Interviewer: How does a small protein grip an exposed strand, which needs backbone hydrogen bonds, while also covering the greasy side chains of the helix beside it? That is the problem this NusA-like transcription termination signal-binding factor, from the DPANN group, poses.

The target is: MTTLKYDLEVLGYMNYFKRVTKLNPKDCFTAGESIVFFAPEGKAGLAIGKNGQNVALLQDKLKKNIKVMEFGDDAEKLIANYVFPLKPASISISERSGKRIIEIKFNYPRERRSLLANTQTKLKQLKTIVNRYHPEIADLRVLQ

The starting 66-residue minibinder is: MKIAYLYKEGDYYVLSLEDKDIRFEIYFKRSGYSPSILNQAQELIRRLYEGNYGEPVEFEVEFVEQ

Modelled complex:
């Protein structure tokens, strides 16, 4: 059972998302200085709009950075959807002392650097996303 | 018909409802523009699912004292 907590600000974000994209978001929350919207599976492109026009309008109206991604039923799919269009070489799970750790490997060093750049802002955001749906995952690590 | 539970937690009302494998908890304060707390809760359910009042929402709201 996943528990999602909303306040009126986040519900307002979801209403604006629907007005702009004509899609009901699967979920919405803030992560750092960004608002994350989960589009229905297969609908992230529709939500983003031609040339990103919907994202641009949302960013202008809400005064925050906008991340739109597809929802995923498991942690591996969430990670793959988050890093898209990058494709991890592997996403593996290890377990120690009843805690699960996810290890992400990329084919190219530039992809790894992209995820870890800017004091790991993207990786921190990804950890927040995974923790929201999969609190049993204790850590995410990016391998060399 | 599913039941949504409404209760107070500190300075907030909490509207708790379950849909499939997800529990939603909406934290809010009483609005003077709604005629009752139950009406306010129903409006929040509509906002959560549809963003308009033209589509039916099938939750009954039950106020729970603590």
């Amino acid at each position: 059972m996943t528990t999602l907590k909303y306040d009126l600000e986040v519900l307002g974000y979801m209403n604006y998302f629907k007005r702009v994209t004509k899609l009901n978001p699967k979920d919405c929350f803030t992560a750092g200085e960004s608002i994350v919207f989960f589009a229905p599976e297969g609908k992230a492109g529709l939500a983003i709009g031609k040339n990103g026009q919907n994202v641009a309008l949302l960013q202008d109206k809400l005064k925050k950075n906008i991340k739109v991604m597809e929802f995923g039923d498991d942690a591996e799919k969430l990670i793959a959807n988050y890093v898209f269009p990058l494709k991890p070489a592997s996403i593996s799970i290890s377990e120690r002392s009843g805690k699960r750790i996810i290890e992400i490997k990329f084919n190219y060093p530039r992809e790894r650097r992209s995820l870890l750049a800017n004091t790991q802002t993207k990786l921190k955001q990804l950890k927040t996303i995974v923790n929201r749906y999969h609190p049993e995952i204790a850590d995410l690590r990016v391998l060399q | 018909m599913k039941i949504a539970y409404l209760y107070k937690e500190g300075d907030y009302y909490v509207l708790s409802l379950e849909d499939k494998d997800i529990r939603f908890e909406i934290y809010f304060k009483r609005s003077g523009y709604s005629p009752s707390i139950l009406n306010q809760a129903q409006e929040l359910i509509r906002r959560l699912y549809e963003g308009n009042y033209g589509e039916p929402v099938e939750f009954e709201v039950e106020f729970v004292e603590q």

Designer: All structures and binding changes here are computed, and none is confirmed by experiment. The binder's third strand pairs with target T2, L4 and Y6, while its helix lies against target Y6, L8 and L11.

Interviewer: Binder E18 grazes target M1, and E50 makes a backbone hydrogen bond to target K18. Binder E25 rests on target T3 and K5 and pairs with L4 and Y6. Would E18K/E25D/E50T make a stronger or weaker binder?

Designer: Much weaker, by prediction. No reliable bound arrangement emerges, and the three effects cannot be separated.

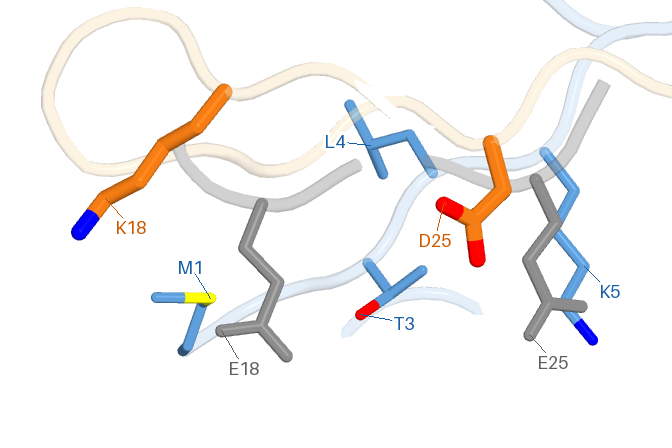
E25D and E18K, with old side chains gray, new ones orange, and target M1, T3, L4 and K5 blue. Throughout, dashed lines are the polar contacts of just the one model drawn; only those that persist from model to model count as bonds in the text.

Interviewer: Binder I22 touches target L4, E25 target T3 and K5, and L48 target Y6 and L11. Does I22P/E25L/L48I improve binding, or is it a liability?

Designer: It's a severe predicted liability, with no convincing complex. Proline may distort the pairing strand, though this candidate doesn't isolate it.

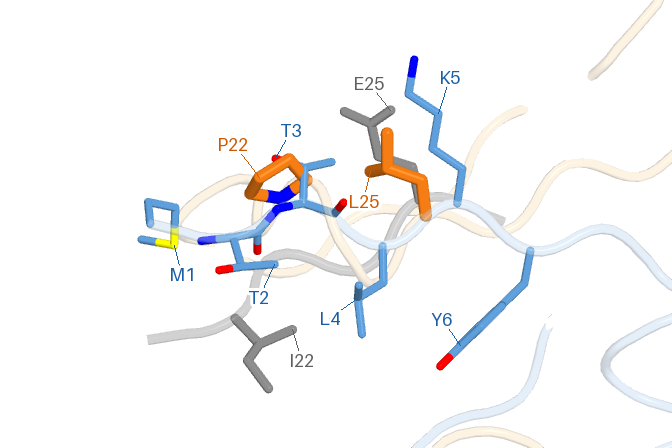
E25L and I22P, laid onto the earlier pose beside target M1 through Y6.

Interviewer: On the binder's helix, R47 brushes target L8, L11, G12 and N15. What verdict would you give R47Q?

Designer: Favourable; predicted binding goes up, making this the running best. Q47 grazes only target L11 and N15, and binder E50 loses its backbone bond to target K18. The contacts don't explain the gain, but a smaller, uncharged residue may suit this partly greasy surface.

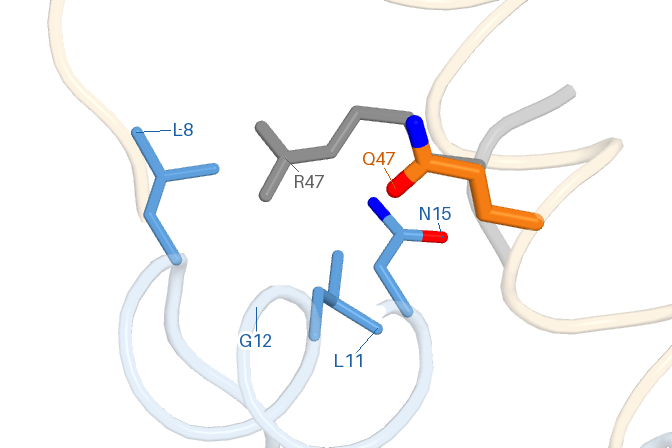
R47Q beside target L8, L11, G12 and N15.

Interviewer: Binder I22 sits against target L4. Assess whether I22L damages binding.

Designer: It doesn't; modelled binding is about the same, so I22 stays. Leucine touches target T2 as well as L4, apparently doing a similar hydrophobic job.

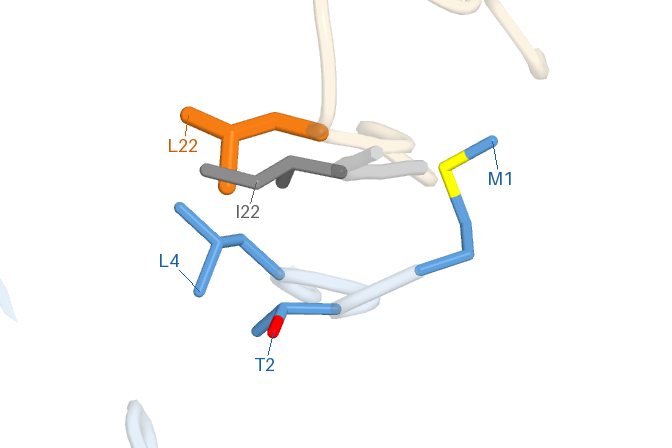
I22L beside target M1, T2 and L4.

Interviewer: Binder I22, I26 and L48 touch target L4, L11 and Y6, respectively. Would I22V/I26E/L48F bind more strongly or more weakly?

Designer: Far more weakly, the prediction says, with no dependable placement. A charge beside leucine could be costly, as could a bulky ring, but neither is tested alone.

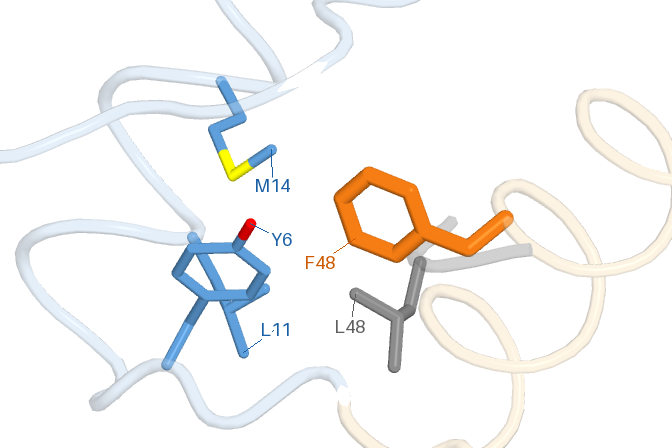
L48F beside target Y6, L11 and M14.

Interviewer: Binder E25 lies across target T3 and K5, and E50 now forms a salt bridge with target K18. Is E25D/E50P an improvement or a liability?

Designer: A large computed liability, leaving the docking uncertain. Proline removes the charge and may disturb the helix, while aspartate generally suits strands poorly.

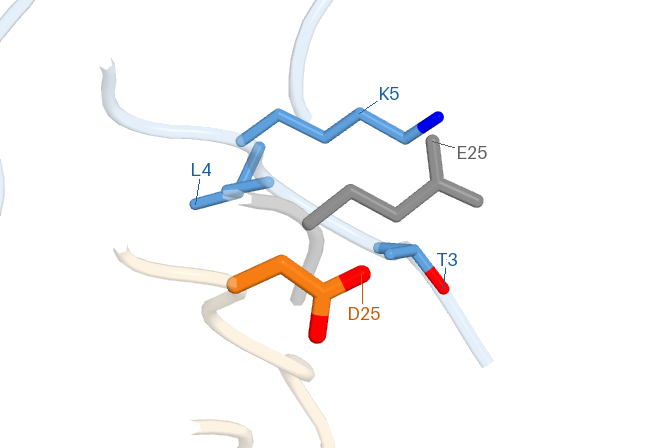
E25D beside target T3, L4 and K5.

Interviewer: Binder D21, in a loop, shares a backbone hydrogen bond with target T2, and binder E50 has that salt bridge. Your verdict on D21G/E50R?

Designer: Favourable; expected binding rises, and both substitutions join R47Q in the running best. G21 only skims target M1 and T2, and R50 target K18 and N24. These lighter contacts don't explain the improvement, and neither substitution can claim it alone.

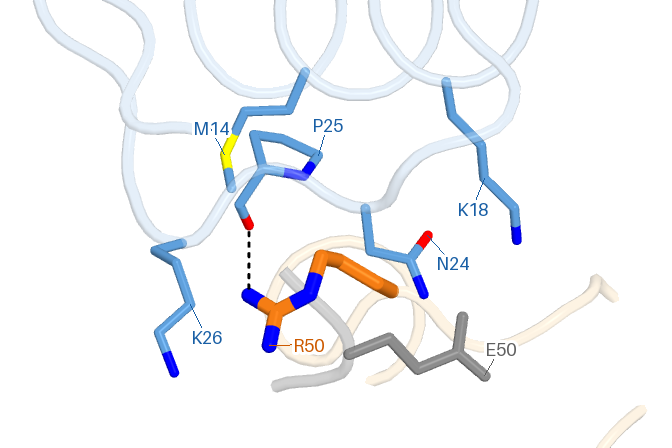
E50R beside target M14, K18, N24, P25 and K26.

Interviewer: Binder R23 pairs with target T2 and L4 and leans on T3, while binder I26 touches target L11. Assess whether R23E/I26V damages binding.

Designer: It does; predicted binding suffers badly, and no trustworthy complex appears. The reversed charge, the shorter hydrophobic side chain, or both could be responsible.

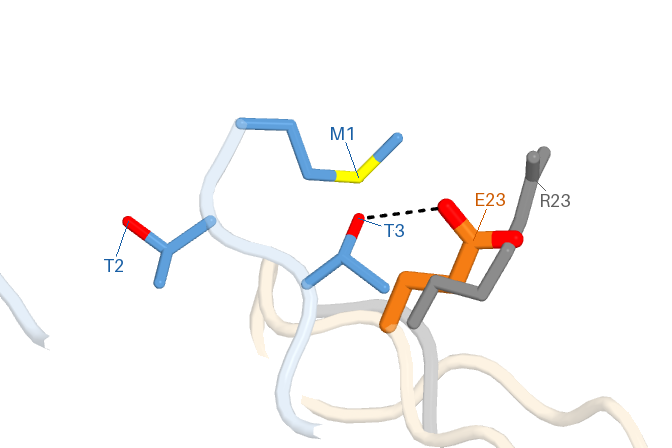
R23E beside target M1, T2 and T3.

Interviewer: Binder Y27 rests on target K5 and pairs with Y6, while binder R50 brushes target K18 and N24. Is Y27W/R50I stronger or weaker?

Designer: Weaker, as modelled. W27 keeps the backbone bond but loses the packing against target K5, and I50 makes the same faint contacts as arginine. That lost packing may contribute, although the substitutions aren't separated.

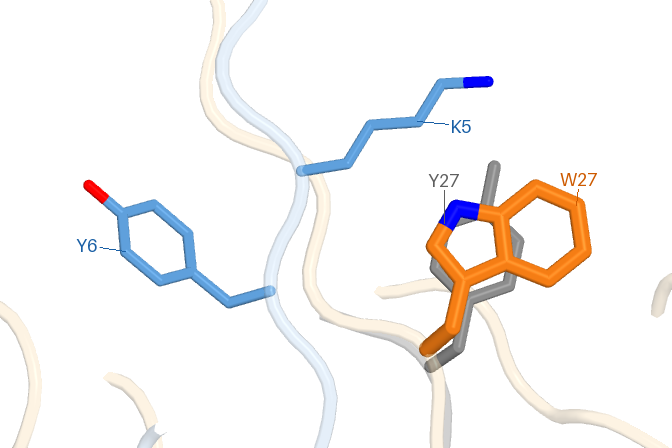
Y27W beside target K5 and Y6.

Interviewer: Binder L48 nestles against target Y6 and L11. Does L48R help binding or hurt it?

Designer: It hurts predicted binding greatly. Arginine reaches target L11 and M14 but leaves Y6. This hydrophobic patch probably accommodates a charge poorly.

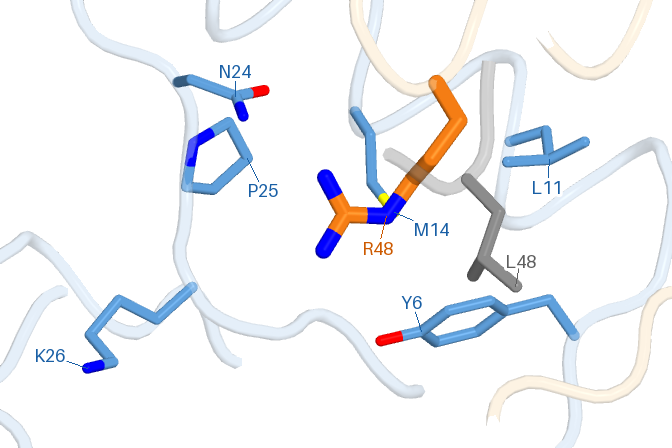
L48R with nearby target residues, including Y6, L11 and M14.

Interviewer: Binder E25 pairs with target L4 and Y6 and touches T3 and K5. How would you judge E25P?

Designer: Very unfavourable; computed binding falls, with no credible bound structure. Proline lacks the amide hydrogen this pairing uses, which likely breaks the shared sheet.

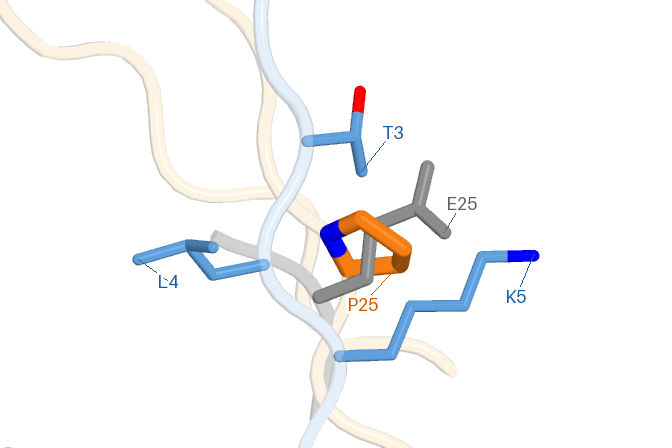
E25P, laid onto the earlier pose beside target T3, L4 and K5.

Interviewer: Binder Q47 just grazes target L11. Does Q47Y damage binding?

Designer: It does; modelled binding suffers heavily. Tyrosine settles against target N15, so a new contact need not help. With arginine also trailing glutamine, this position may disfavour large side chains.

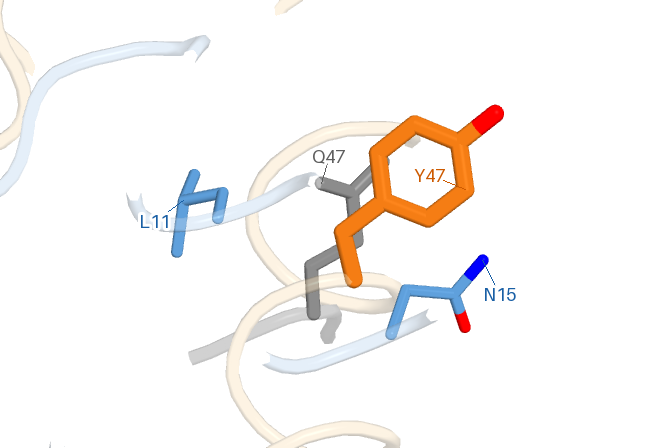
Q47Y beside target L11 and N15.

Interviewer: Binder E25 touches target T3 and K5, Y27 also meets target K5, and R50 skims target K18 and N24. Would E25K/Y27W/R50F be stronger or weaker?

Designer: Much weaker, by prediction. The backbone bonds survive, W27 touches target K5, and F50 gains packing against target M14, N24 and P25. However, K25 loses target K5 while keeping T3. Repulsion between the lysines is one possible cause.

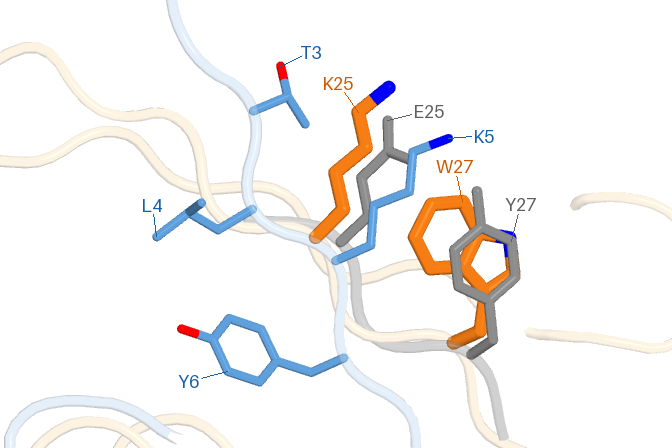
E25K and Y27W beside target T3, L4, K5 and Y6.

Interviewer: Take E25D alone, shortening the binder side chain that spans target T3 and K5. Improvement or liability?

Designer: A major predicted liability, with no well-defined complex. The charge is unchanged, so shorter reach or poorer strand preference is the likely cause. It could also account for the earlier candidates containing E25D.

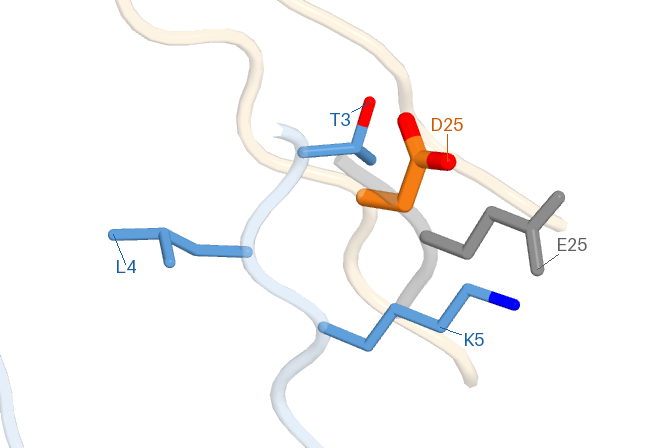
E25D near target T3, L4 and K5.

Interviewer: Binder G32, in a loop, and N52, on the helix, have no lasting target contact, while E25 spans target T3 and K5. What is your verdict on E25L/G32A/N52R?

Designer: Strongly favourable; predicted binding goes up, and this becomes the running best. L25 preserves glutamate's contacts, A32 stays out of the interface, and R52 brushes target L4, K26, F71 and Y133. Binder G21 gains a backbone bond to target T2, I22 packs against that same residue, and R23 hydrogen-bonds to target T3. Meanwhile, binder F24 loses target L4, and binder I26 and L48 lose target L11.

Leucine may steady the strand, but it also appears in the poorly ranked I22P/E25L/L48I, and the credit here belongs to the trio.

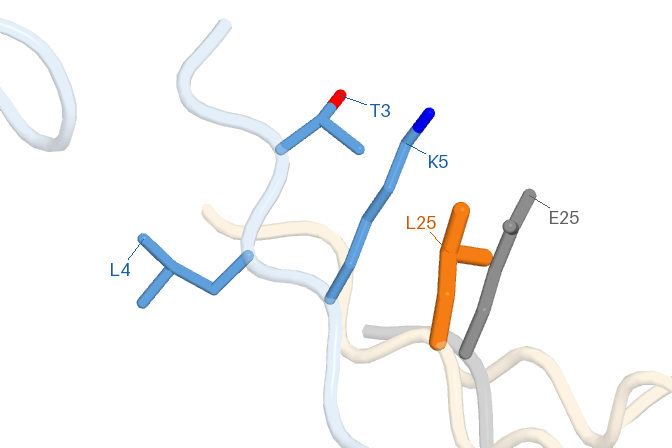
E25L beside target T3, L4 and K5.

Interviewer: Binder L44 covers target L8, V10 and L11, and binder R52 has those light contacts. Assess whether L44V/R52D damages binding.

Designer: It does; expected binding drops sharply, and the binder shifts. V44 keeps only target L8, while D52 forms a salt bridge with target K18. Binder F24 regains target L4 and Q47 makes a backbone bond to target N15, but the recent gains at target T2 and T3 vanish. Reduced hydrophobic reach and a new charge attraction may together pull the binder askew.

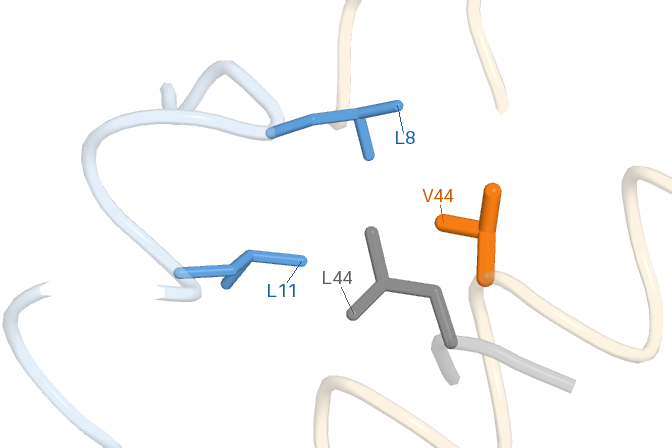
L44V beside target L8 and L11, with the old binder laid onto the new pose.

Interviewer: Binder Y27 touches target K5 and pairs with Y6 and L8. Binder Q47 hydrogen-bonds to target N15, and L48 meets target Y6 and M14. Would Y27F/Q47I/L48Y be stronger or weaker?

Designer: Far weaker in the prediction, with no reliable placement. Isoleucine cannot make glutamine's side-chain hydrogen bonds, and tyrosine may crowd the hydrophobic patch, but the individual effects are unresolved.

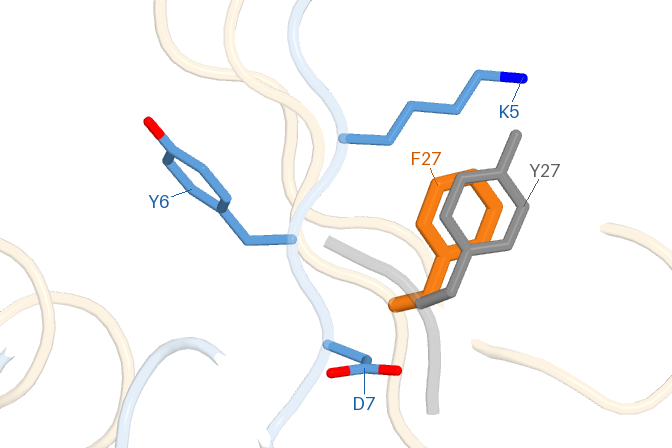
Y27F beside target K5, Y6 and D7.

Interviewer: Which design comes out best overall?

Designer: The one carrying D21G/E25L/G32A/R47Q/E50R/N52R. It is predicted to bind far better than the start, with a confidently modelled interface.

Its sequence is: MKIAYLYKEGDYYVLSLEDKGIRFLIYFKRSAYSPSILNQAQELIRQLYRGRYGEPVEFEVEFVEQ

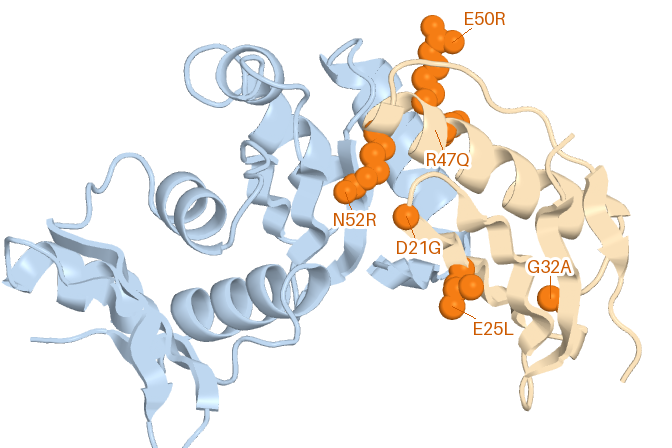
The final complex, with the target pale blue, the binder pale orange and the substituted side chains as orange spheres.

Interviewer: So what does this target want from a binder?

Designer: The predictions favour an unbroken partner strand, with binder positions 21, 23, 25 and 27 bonding to the backbone of target T2, L4, Y6 and L8. On one face, binder R23, L25 and Y27 cover target M1, T3 and K5. On the other, hydrophobic binder residues I22, F24, I26 and F28 meet target L4, Y6 and L8, with leucine also tolerated at 22.

On the binder's helix, they favour leucines at 44 and 48 against target Y6, L8, V10, L11 and M14, supported by binder I37 and Q40, and a modest polar glutamine at 47 facing target N15.

The clearest things to avoid in the binder are aspartate or proline at 25, tyrosine at 47 and arginine at 48, each predicted to be very costly alone. Shortening 26 or 44, tryptophan at 27 and aromatic rings at 48 also look risky, though they appear only alongside other substitutions.